# Side chains at a minibinder's interface with a DUF2914 protein

The target is a bacterial DUF2914 domain-containing protein.

Target sequence: MSKRSWLKYVLPALLLTTTAFAAGSAEVKVGTGIEKYEVTGASDSFTVAPNTRIYAATKVNGVEPGTVTVIWSKDGKEVSKTELKVPRSSYRTHAYRTFRTGDSGAWTAKLVGADGSELGSANFQVQVQ

Starting minibinder sequence: SDEEDAENQFLEGMLFYLLELMEEGNPQPLAEVRKFFKDDAKFERFLKRIPEFLEEYDLSLPQ

Modelled complex:
Amino acid sequence: MSKRSWLKYVLPALLLTTTAFAAGSAEVKVGTGIEKYEVTGASDSFTVAPNTRIYAATKVNGVEPGTVTVIWSKDGKEVSKTELKVPRSSYRTHAYRTFRTGDSGAWTAKLVGADGSELGSANFQVQVQ
Amino acid sequence: SDEEDAENQFLEGMLFYLLELMEEGNPQPLAEVRKFFKDDAKFERFLKRIPEFLEEYDLSLPQ
Repeated sequence: MSKRSWLKYVLPALLLTTTAFAAGSAEVKVGTGIEKYEVTGASDSFTVAPNTRIYAATKVNGVEPGTVTVIWSKDGKEVSKTELKVPRSSYRTHAYRTFRTGDSGAWTAKLVGADGSELGSANFQVQVQ
Repeated sequence: SDEEDAENQFLEGMLFYLLELMEEGNPQPLAEVRKFFKDDAKFERFLKRIPEFLEEYDLSLPQ
């Protein structure tokens, strides 16, 4: 029985505690418009003219007040980021991106917290014509 | 541009925060919002665009 055997068990317990504090989450919905914090024209597939906005509405829960980021990705590659203010641990807000010629593809709007952890996401298809 | 979208959304988010602070009776709602701007020029640009965002979302400032 070594001096350090109980230390092994303490360290795993601390890691479990840390994991419990990383429990923030977000619901993300996408649509073609927004009214009073809710998307309109909700869908997971869009055919739009160039220069059309697609909105991502979210309700964030269990995060520390501050800033969260929406990452817009096309075909698995990050295209742009949008910072959103979240002044409370439970808060509704929205983002959008203007879609242009050349933006057809498989898209994700992913919400990440200030520590970079993923809070939630929505996948959608876009055809710009 | 993606840069214009990101700026517009940051400003829109700041407006919604301002409205909430005002509805809650915060004594210095503009001072709270100012904290999220790097300089006075960006804050002044935000203030000038408030009417545009209010109209876009059919909103009014609380009394």

All structures and effects on binding described here are computed predictions, and nothing has been measured.

## Helix 1 and its supporting helices

What does p.Glu20Asp/p.Tyr57Phe, in the binder's helices 1 and 3, do to the starting design?

It is predicted to weaken binding, so the starting design remains the baseline. Binder Glu20 forms a salt bridge with target Arg88, and binder Tyr57 rests against target Ile34. Aspartate shortens the acid's reach and phenylalanine removes a hydroxyl, but the variant has no reliable modelled placement to show which matters.

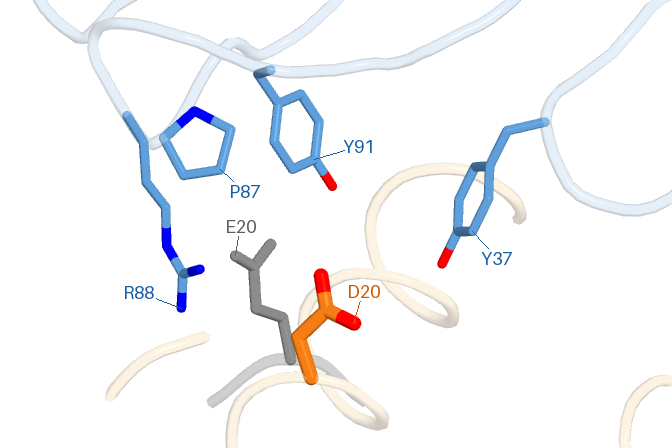
The p.Glu20Asp site, with the old side chain in gray, the new one in orange, and target Tyr37, Pro87, Arg88 and Tyr91 in blue. Each close-up shows one of several predicted models, with close polar atoms joined by dashes; the text counts only contacts that most of the models share.

How does p.Asp5Gln/p.Tyr57Thr, in the same two helices, compare with the baseline?

It comes out behind in the prediction and is set aside. Binder Asp5 lies against target Tyr96, hydrogen-bonds to the backbone and side chain of target Thr98, and pairs with target Arg100. Glutamine is longer and uncharged, while threonine at 57 offers target Ile34 much less surface. Either could be responsible, and the new contacts are uncertain.

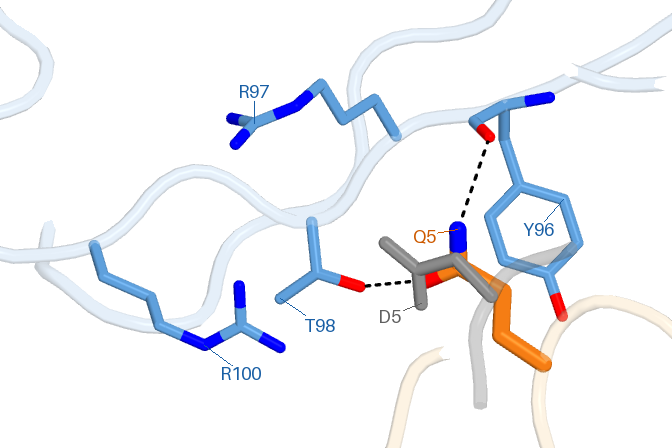
The p.Asp5Gln substitution beside target Tyr96, Arg97, Thr98 and Arg100.

What follows from p.Gln9Phe/p.Phe36Tyr, in helices 1 and 2?

The variant is predicted to bind far worse and is dropped. Binder Gln9 sits among target Thr82, Ala95 and Tyr96, hydrogen-bonding to the Tyr96 backbone, while binder Phe36 leans on target Lys85. A bulky phenyl ring cannot make that hydrogen bond, which is a plausible cause. With no dependable model of the complex, the hydroxyl added at 36 cannot be excluded.

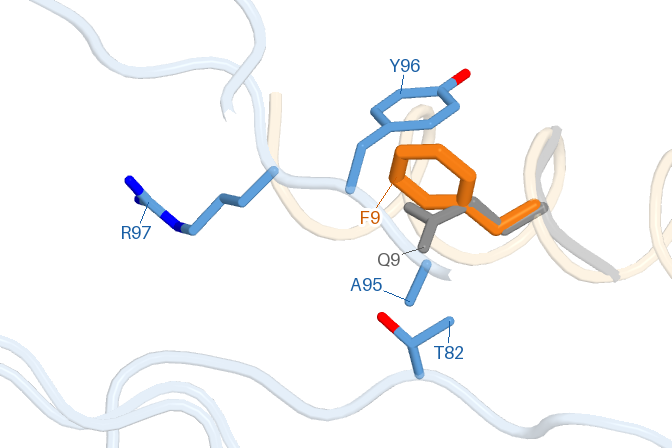
The p.Gln9Phe site, with the variant laid onto the earlier pose, near target Thr82, Ala95, Tyr96 and Arg97.

Does p.Lys42Ser, in helix 3, make a difference?

Predicted binding is about the same, and the baseline keeps lysine. Neither side chain stays in contact with the target, which probably explains why length and charge matter little here.

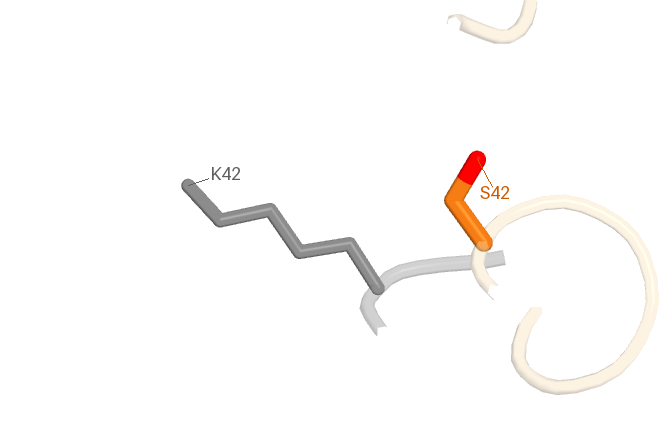
The p.Lys42Ser site, with no target residue near enough to draw.

What is the effect of p.Ser1Trp/p.Glu12Trp, at the N-terminus and in helix 1?

The pair is expected to reduce affinity and is not kept. Binder Ser1 makes a backbone hydrogen bond with target Arg100, and binder Glu12 only grazes target His94 and Tyr96. Large indole rings may be hard to accommodate by these fairly polar groups, but the variant's position on the target is too uncertain to tell.

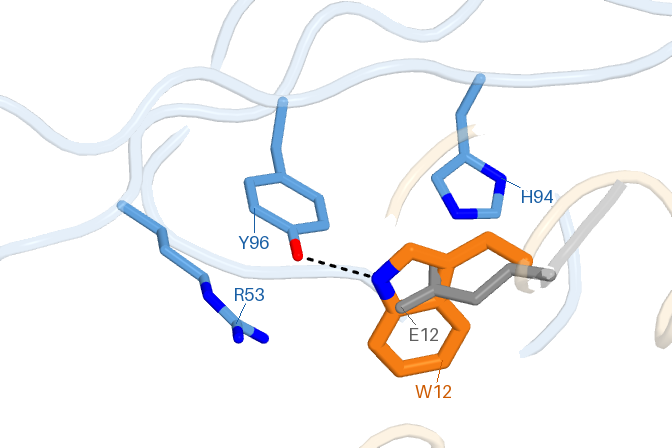
The p.Glu12Trp substitution with target Arg53, His94 and Tyr96.

## Along the face of helix 1

How does the binder respond to p.Phe16Leu?

It comes out about level in the prediction, and phenylalanine stays. Binder Phe16 lies against target Tyr37 and His94, whereas leucine merely brushes His94. The aromatic contact appears to contribute little in this baseline.

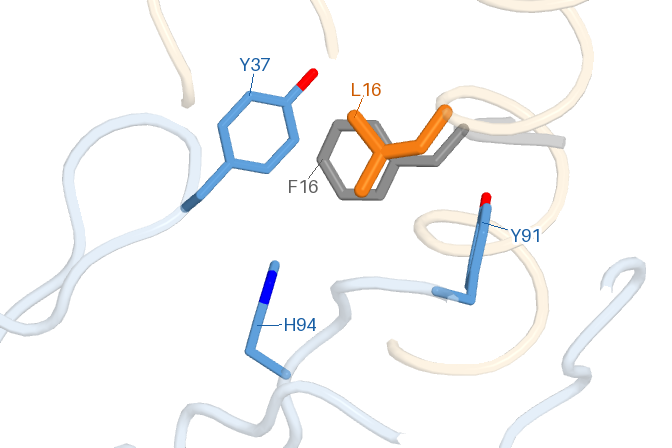
The p.Phe16Leu substitution near target Tyr37, Tyr91 and His94.

What does p.Asp5Trp do near the start of the helix?

It is predicted to weaken binding greatly and is discarded. Tryptophan cannot reproduce the way binder Asp5 accepts hydrogen bonds from target Thr98 and pairs with target Arg100, and no convincing bound arrangement emerges. This lone substitution shows that position 5 is sensitive, though lost polar contacts and added bulk could both contribute.

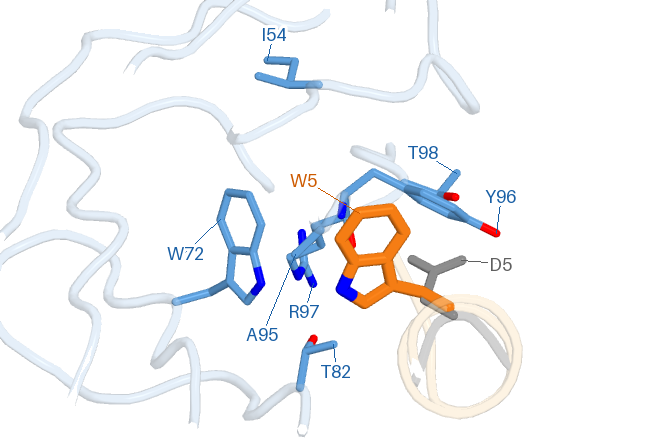
The p.Asp5Trp variant laid onto the earlier pose, with target residues including Trp72, Tyr96, Arg97 and Thr98.

What happens when p.Glu24Gln removes a charge at the helix's other end?

Expected affinity hardly changes, so the baseline stands. Binder Glu24 forms a salt bridge with target Arg88, while glutamine makes no lasting contact, and binder Phe16 also leaves target Tyr37. The bridge seems dispensable, perhaps because binder Glu20 pairs with the same arginine.

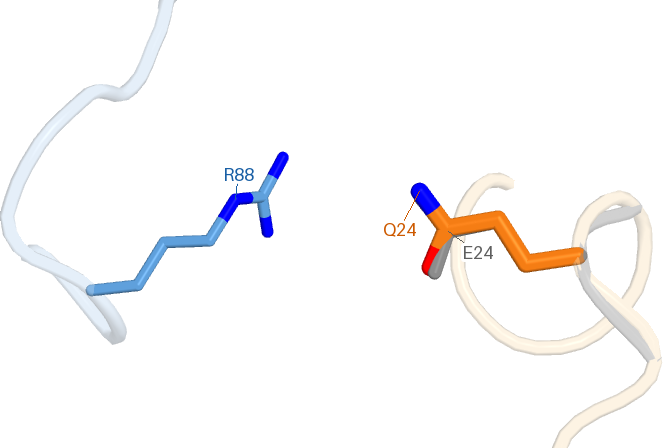
The p.Glu24Gln site and target Arg88, with the old binder laid onto the new pose.

Where does p.Gln9Ala/p.Met14Glu leave the design?

It falls far behind in the prediction, and neither substitution is kept. Alanine lacks the polar group with which binder Gln9 can bond to the backbone of target Tyr96. Glutamate puts a charge where binder Met14 offers target Lys85 a nonpolar surface. A new salt bridge might seem possible, but there is no trustworthy pose to support one or to divide the blame.

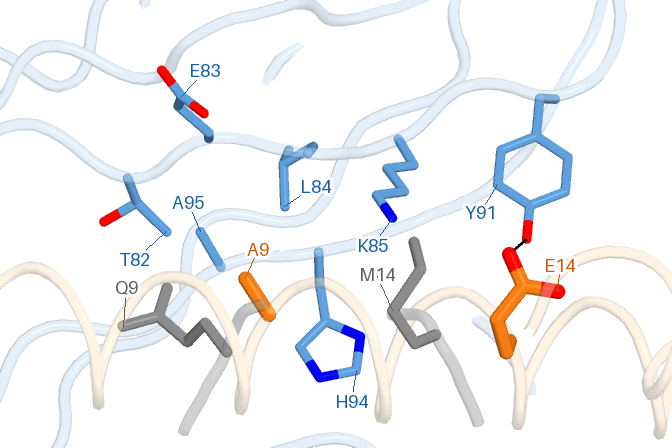
The p.Gln9Ala/p.Met14Glu pair with target residues including Thr82, Lys85, His94 and Ala95.

How does p.Asp2His fare at the beginning of the helix?

It is predicted to bind about as well as the baseline, which keeps aspartate. Histidine preserves the contact of binder Asp2 with target Ser80 but gives up its salt bridges to target Arg97 and Arg100. Binder Asp5 loses its bridge to Arg100 too. These charge pairs thus appear to count for little, which suggests that position 5 depends more on fit and hydrogen bonding.

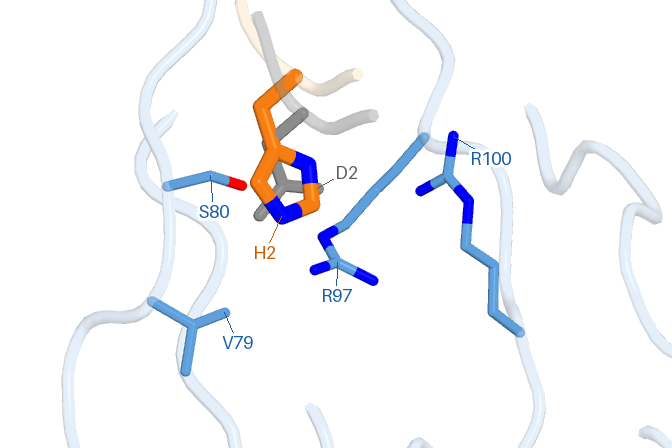
The p.Asp2His substitution beside target Val79, Ser80, Arg97 and Arg100.

## Helices 1 and 2 and the target's loops

What comes of p.Pro29Ala, in helix 2?

It is predicted to strengthen binding and becomes the baseline. Neither proline nor alanine holds a contact with the target, so the contacts do not explain the gain. Alanine generally suits a helix and may let helix 2 settle differently, but that is conjecture.

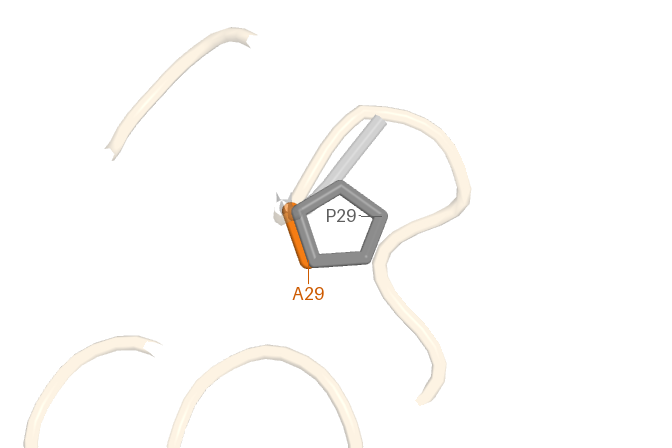
The p.Pro29Ala site, with the old binder laid onto the new pose and no target residue close enough to show.

With Ala29 in place, what does p.Asp5Gln/p.Glu20Asp do?

The variant is predicted to bind worse and is left behind. Binder Gln5 still touches target Tyr96 but lacks the aspartate's bonds to target Thr98 and Arg100, and binder Asp2 loses target Ser80, Arg97 and Arg100. Further along, binder Asp20 keeps the bridge to target Arg88 and adds Arg92. Hydrogen bonds also appear from binder Glu12 to target His94, and from the backbones of binder Gly13 and Tyr17 to target Tyr91. These gains apparently fail to offset the loosened start of helix 1, although neither substitution is tested alone.

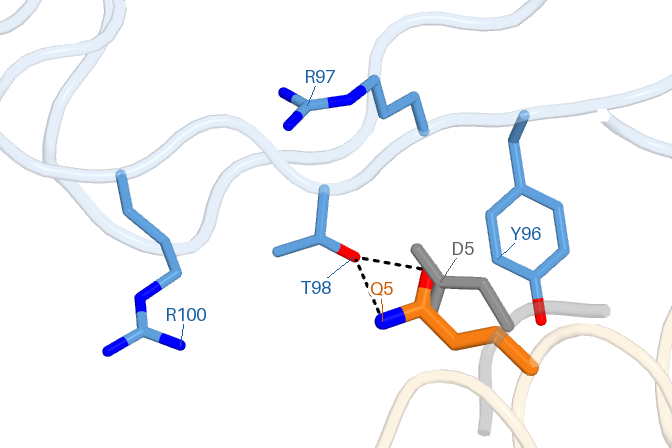
A close view of p.Asp5Gln with target Tyr96, Arg97, Thr98 and Arg100.

What is the result of exchanging a ring for a flexible chain with p.Tyr17Met, in helix 1?

The substitution is expected to enhance affinity and joins Ala29 in the baseline. Before the change, binder Tyr17 lies against target Pro87 and Tyr91. Methionine keeps both and also reaches target Lys85, while binder Glu20 comes to rest on Tyr91. An unbranched, nonpolar chain probably adapts better to a surface of rings and lysine methylene groups.

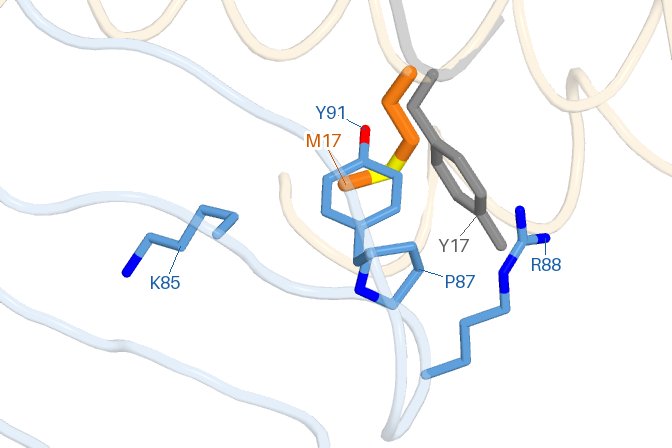
The p.Tyr17Met substitution among target Lys85, Pro87, Arg88 and Tyr91.

How does the nearby pair p.Met14Asp/p.Phe16Tyr affect this baseline?

It is expected to reduce affinity sharply and is rejected. Binder Asp14 touches target Lys85 as methionine does and adds a salt bridge to it, while binder Tyr16 preserves the contact with target His94. These contacts do not account for the drop. Stripping water from the new polar groups may cost more than the bridge returns, and aspartate is a poor helix former, but the two substitutions cannot be separated.

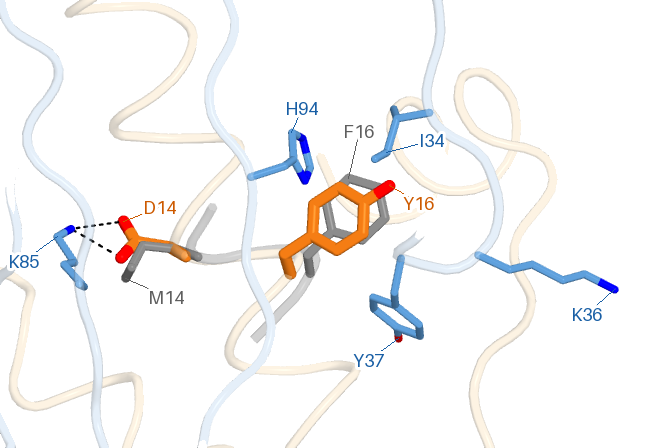
The p.Met14Asp/p.Phe16Tyr pair with target Ile34, Lys36, Tyr37, Lys85 and His94.

What changes when p.Met17Leu swaps one nonpolar side chain for another?

Leucine comes out behind in the prediction, so methionine stays. Binder Met17 spans target Lys85, Pro87 and Tyr91, whereas leucine holds only Pro87. Binder Glu20 also loses Tyr91 and binder Phe36 loses Pro87, although binder Glu12 gains a salt bridge with target Arg53. Together with the tyrosine comparison, this suggests that the site rewards reach and flexibility beyond simple hydrophobicity.

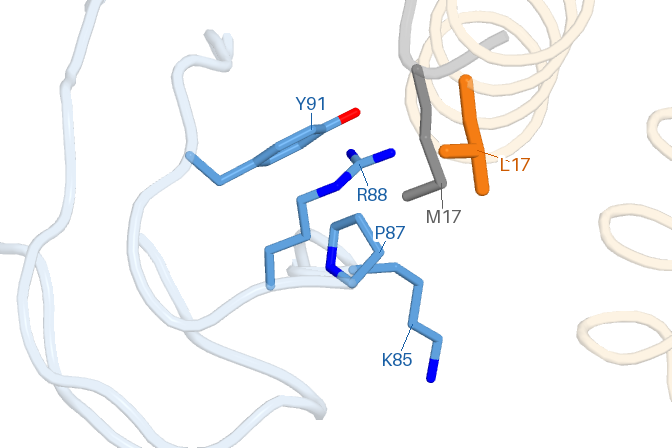
The p.Met17Leu substitution among target Lys85, Pro87, Arg88 and Tyr91.

## Helices 1 and 3 and the target's strands

Does adding a hydroxyl with p.Ala6Ser, early in helix 1, matter?

Predicted binding is essentially unchanged, and alanine is retained. Neither residue engages the target consistently in this setting, so there seems to be room for the hydroxyl but no partner for it on the target.

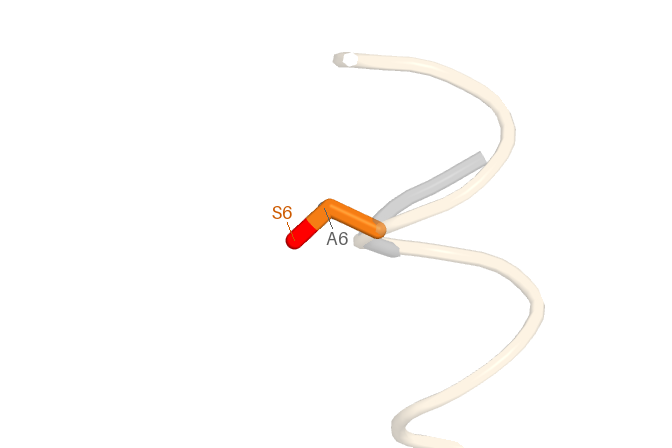
The p.Ala6Ser site, with no target residue within drawing range.

What does p.Gln9Ser/p.Lys48Arg, in helices 1 and 3, do to the baseline?

It is predicted to strengthen binding greatly, and both substitutions are carried forward. Binder Ser9 preserves the glutamine's hydrogen bond to the backbone of target Tyr96, but sits against target Ala95 in place of Thr82 and Tyr96. Binder Asp5 now nestles against target Arg97 and Thr98, and binder Ala6 meets Thr82, while binder Glu20 leaves target Tyr91.

A shorter side chain that still hydrogen-bonds may let helix 1 approach the strands more closely. That would fit the poor predictions for variants with phenylalanine or alanine here, since neither side chain can make the bond. Binder residue 48 has no persistent target contact as lysine or arginine, but its share of the gain is untested.

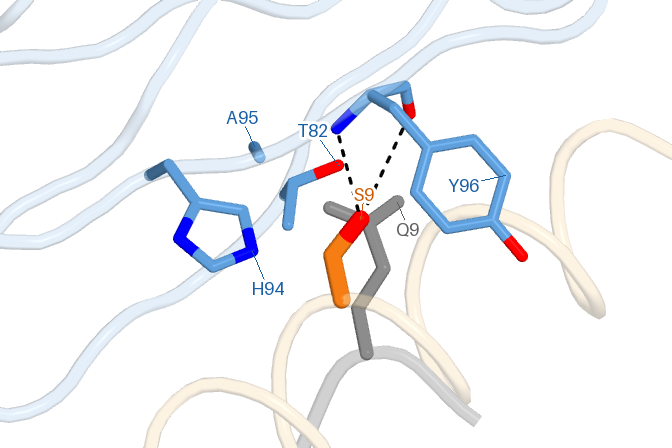
The p.Gln9Ser substitution beside target Thr82, His94, Ala95 and Tyr96.

How does p.Glu44Arg/p.Ile50Phe, within helix 3, turn out?

The variant is predicted to bind much worse, and the baseline holds. Neither position has a stable target contact before or after. Yet binder Glu56 loses its salt bridge to target Arg53, and binder Tyr57 loses its contacts with target Ile34 and Arg53, while binder Glu20 gains a hydrogen bond to target Tyr37. The reversed charge, the larger ring or both may shift helix 3 away from its partners.

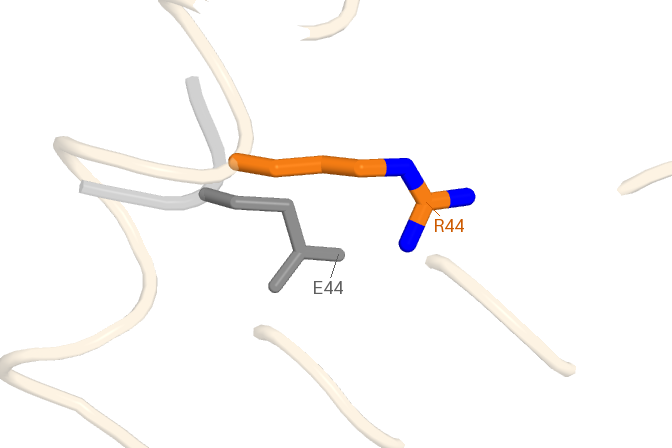
The p.Glu44Arg site, with no target residue close enough to appear.

What is the effect of p.Glu56Thr/p.Tyr57Phe, further along helix 3?

It is predicted to weaken binding and is not adopted. Threonine gives up the salt bridge between binder Glu56 and target Arg53. Phenylalanine lacks the hydroxyl that lets binder Tyr57 hydrogen-bond to target Arg53 and Tyr55, and its ring only skims target Ile34. This polar cluster appears useful, though the cost of each substitution is unknown.

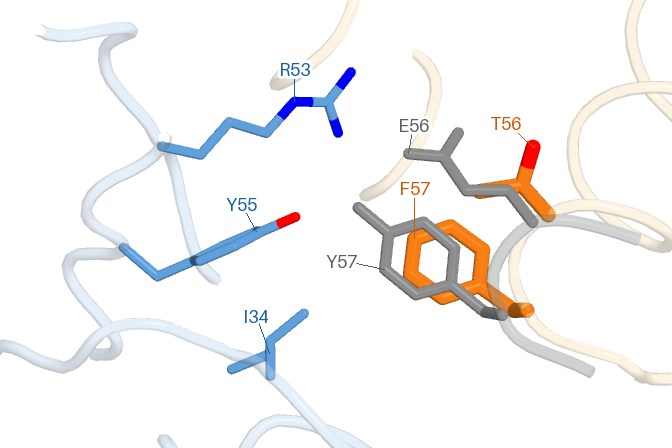
The p.Glu56Thr/p.Tyr57Phe pair with target Ile34, Arg53 and Tyr55.

## The whole interface

The best design overall carries p.Gln9Ser/p.Tyr17Met/p.Pro29Ala/p.Lys48Arg. It is predicted to bind far better than the starting design, and its interface is modelled with confidence.

Final sequence: SDEEDAENSFLEGMLFMLLELMEEGNPQALAEVRKFFKDDAKFERFLRRIPEFLEEYDLSLPQ

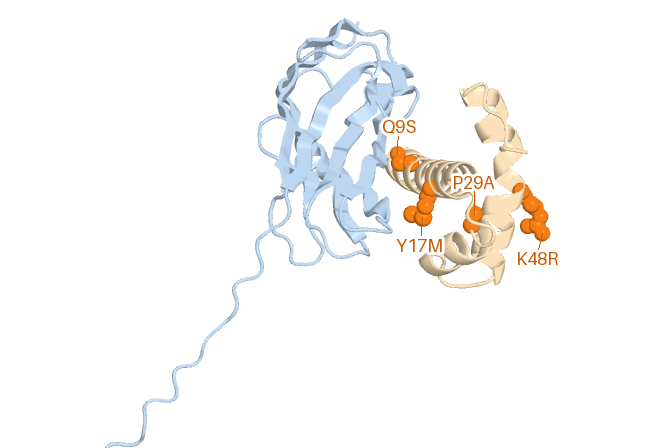
The final complex, with the target in pale blue, the binder in pale orange, and the side chains changed by p.Gln9Ser/p.Tyr17Met/p.Pro29Ala/p.Lys48Arg as orange spheres.

The predictions favor a binder whose helix 1 lies close to the target strand running from His94 to Thr98, held by short polar side chains. Binder Asp5 hydrogen-bonds to target Thr98, and binder Ser9 to the backbone of target Tyr96, although the serine's advantage is seen only together with binder Arg48. Around target Lys85, Pro87 and Tyr91, they favor nonpolar packing, most clearly from a flexible methionine at binder position 17, with binder Met14 and Phe36 alongside. In helix 3 they favor an acid at 56 and a tyrosine at 57, facing the patch formed by target Ile34, Arg53 and Tyr55. Away from the target, they prefer alanine to proline at binder position 29.

The salt bridges from binder positions 2 and 24 and the ring at 16 can each be given up at little predicted cost in the starting design. The predictions argue against tryptophan at 5 and leucine at 17. On the less direct evidence of paired substitutions, they also disfavor glutamine at 5, a side chain unable to hydrogen-bond at 9, an acid at 14, a shorter acid at 20, and changes in helix 3 that break its hold on target Arg53.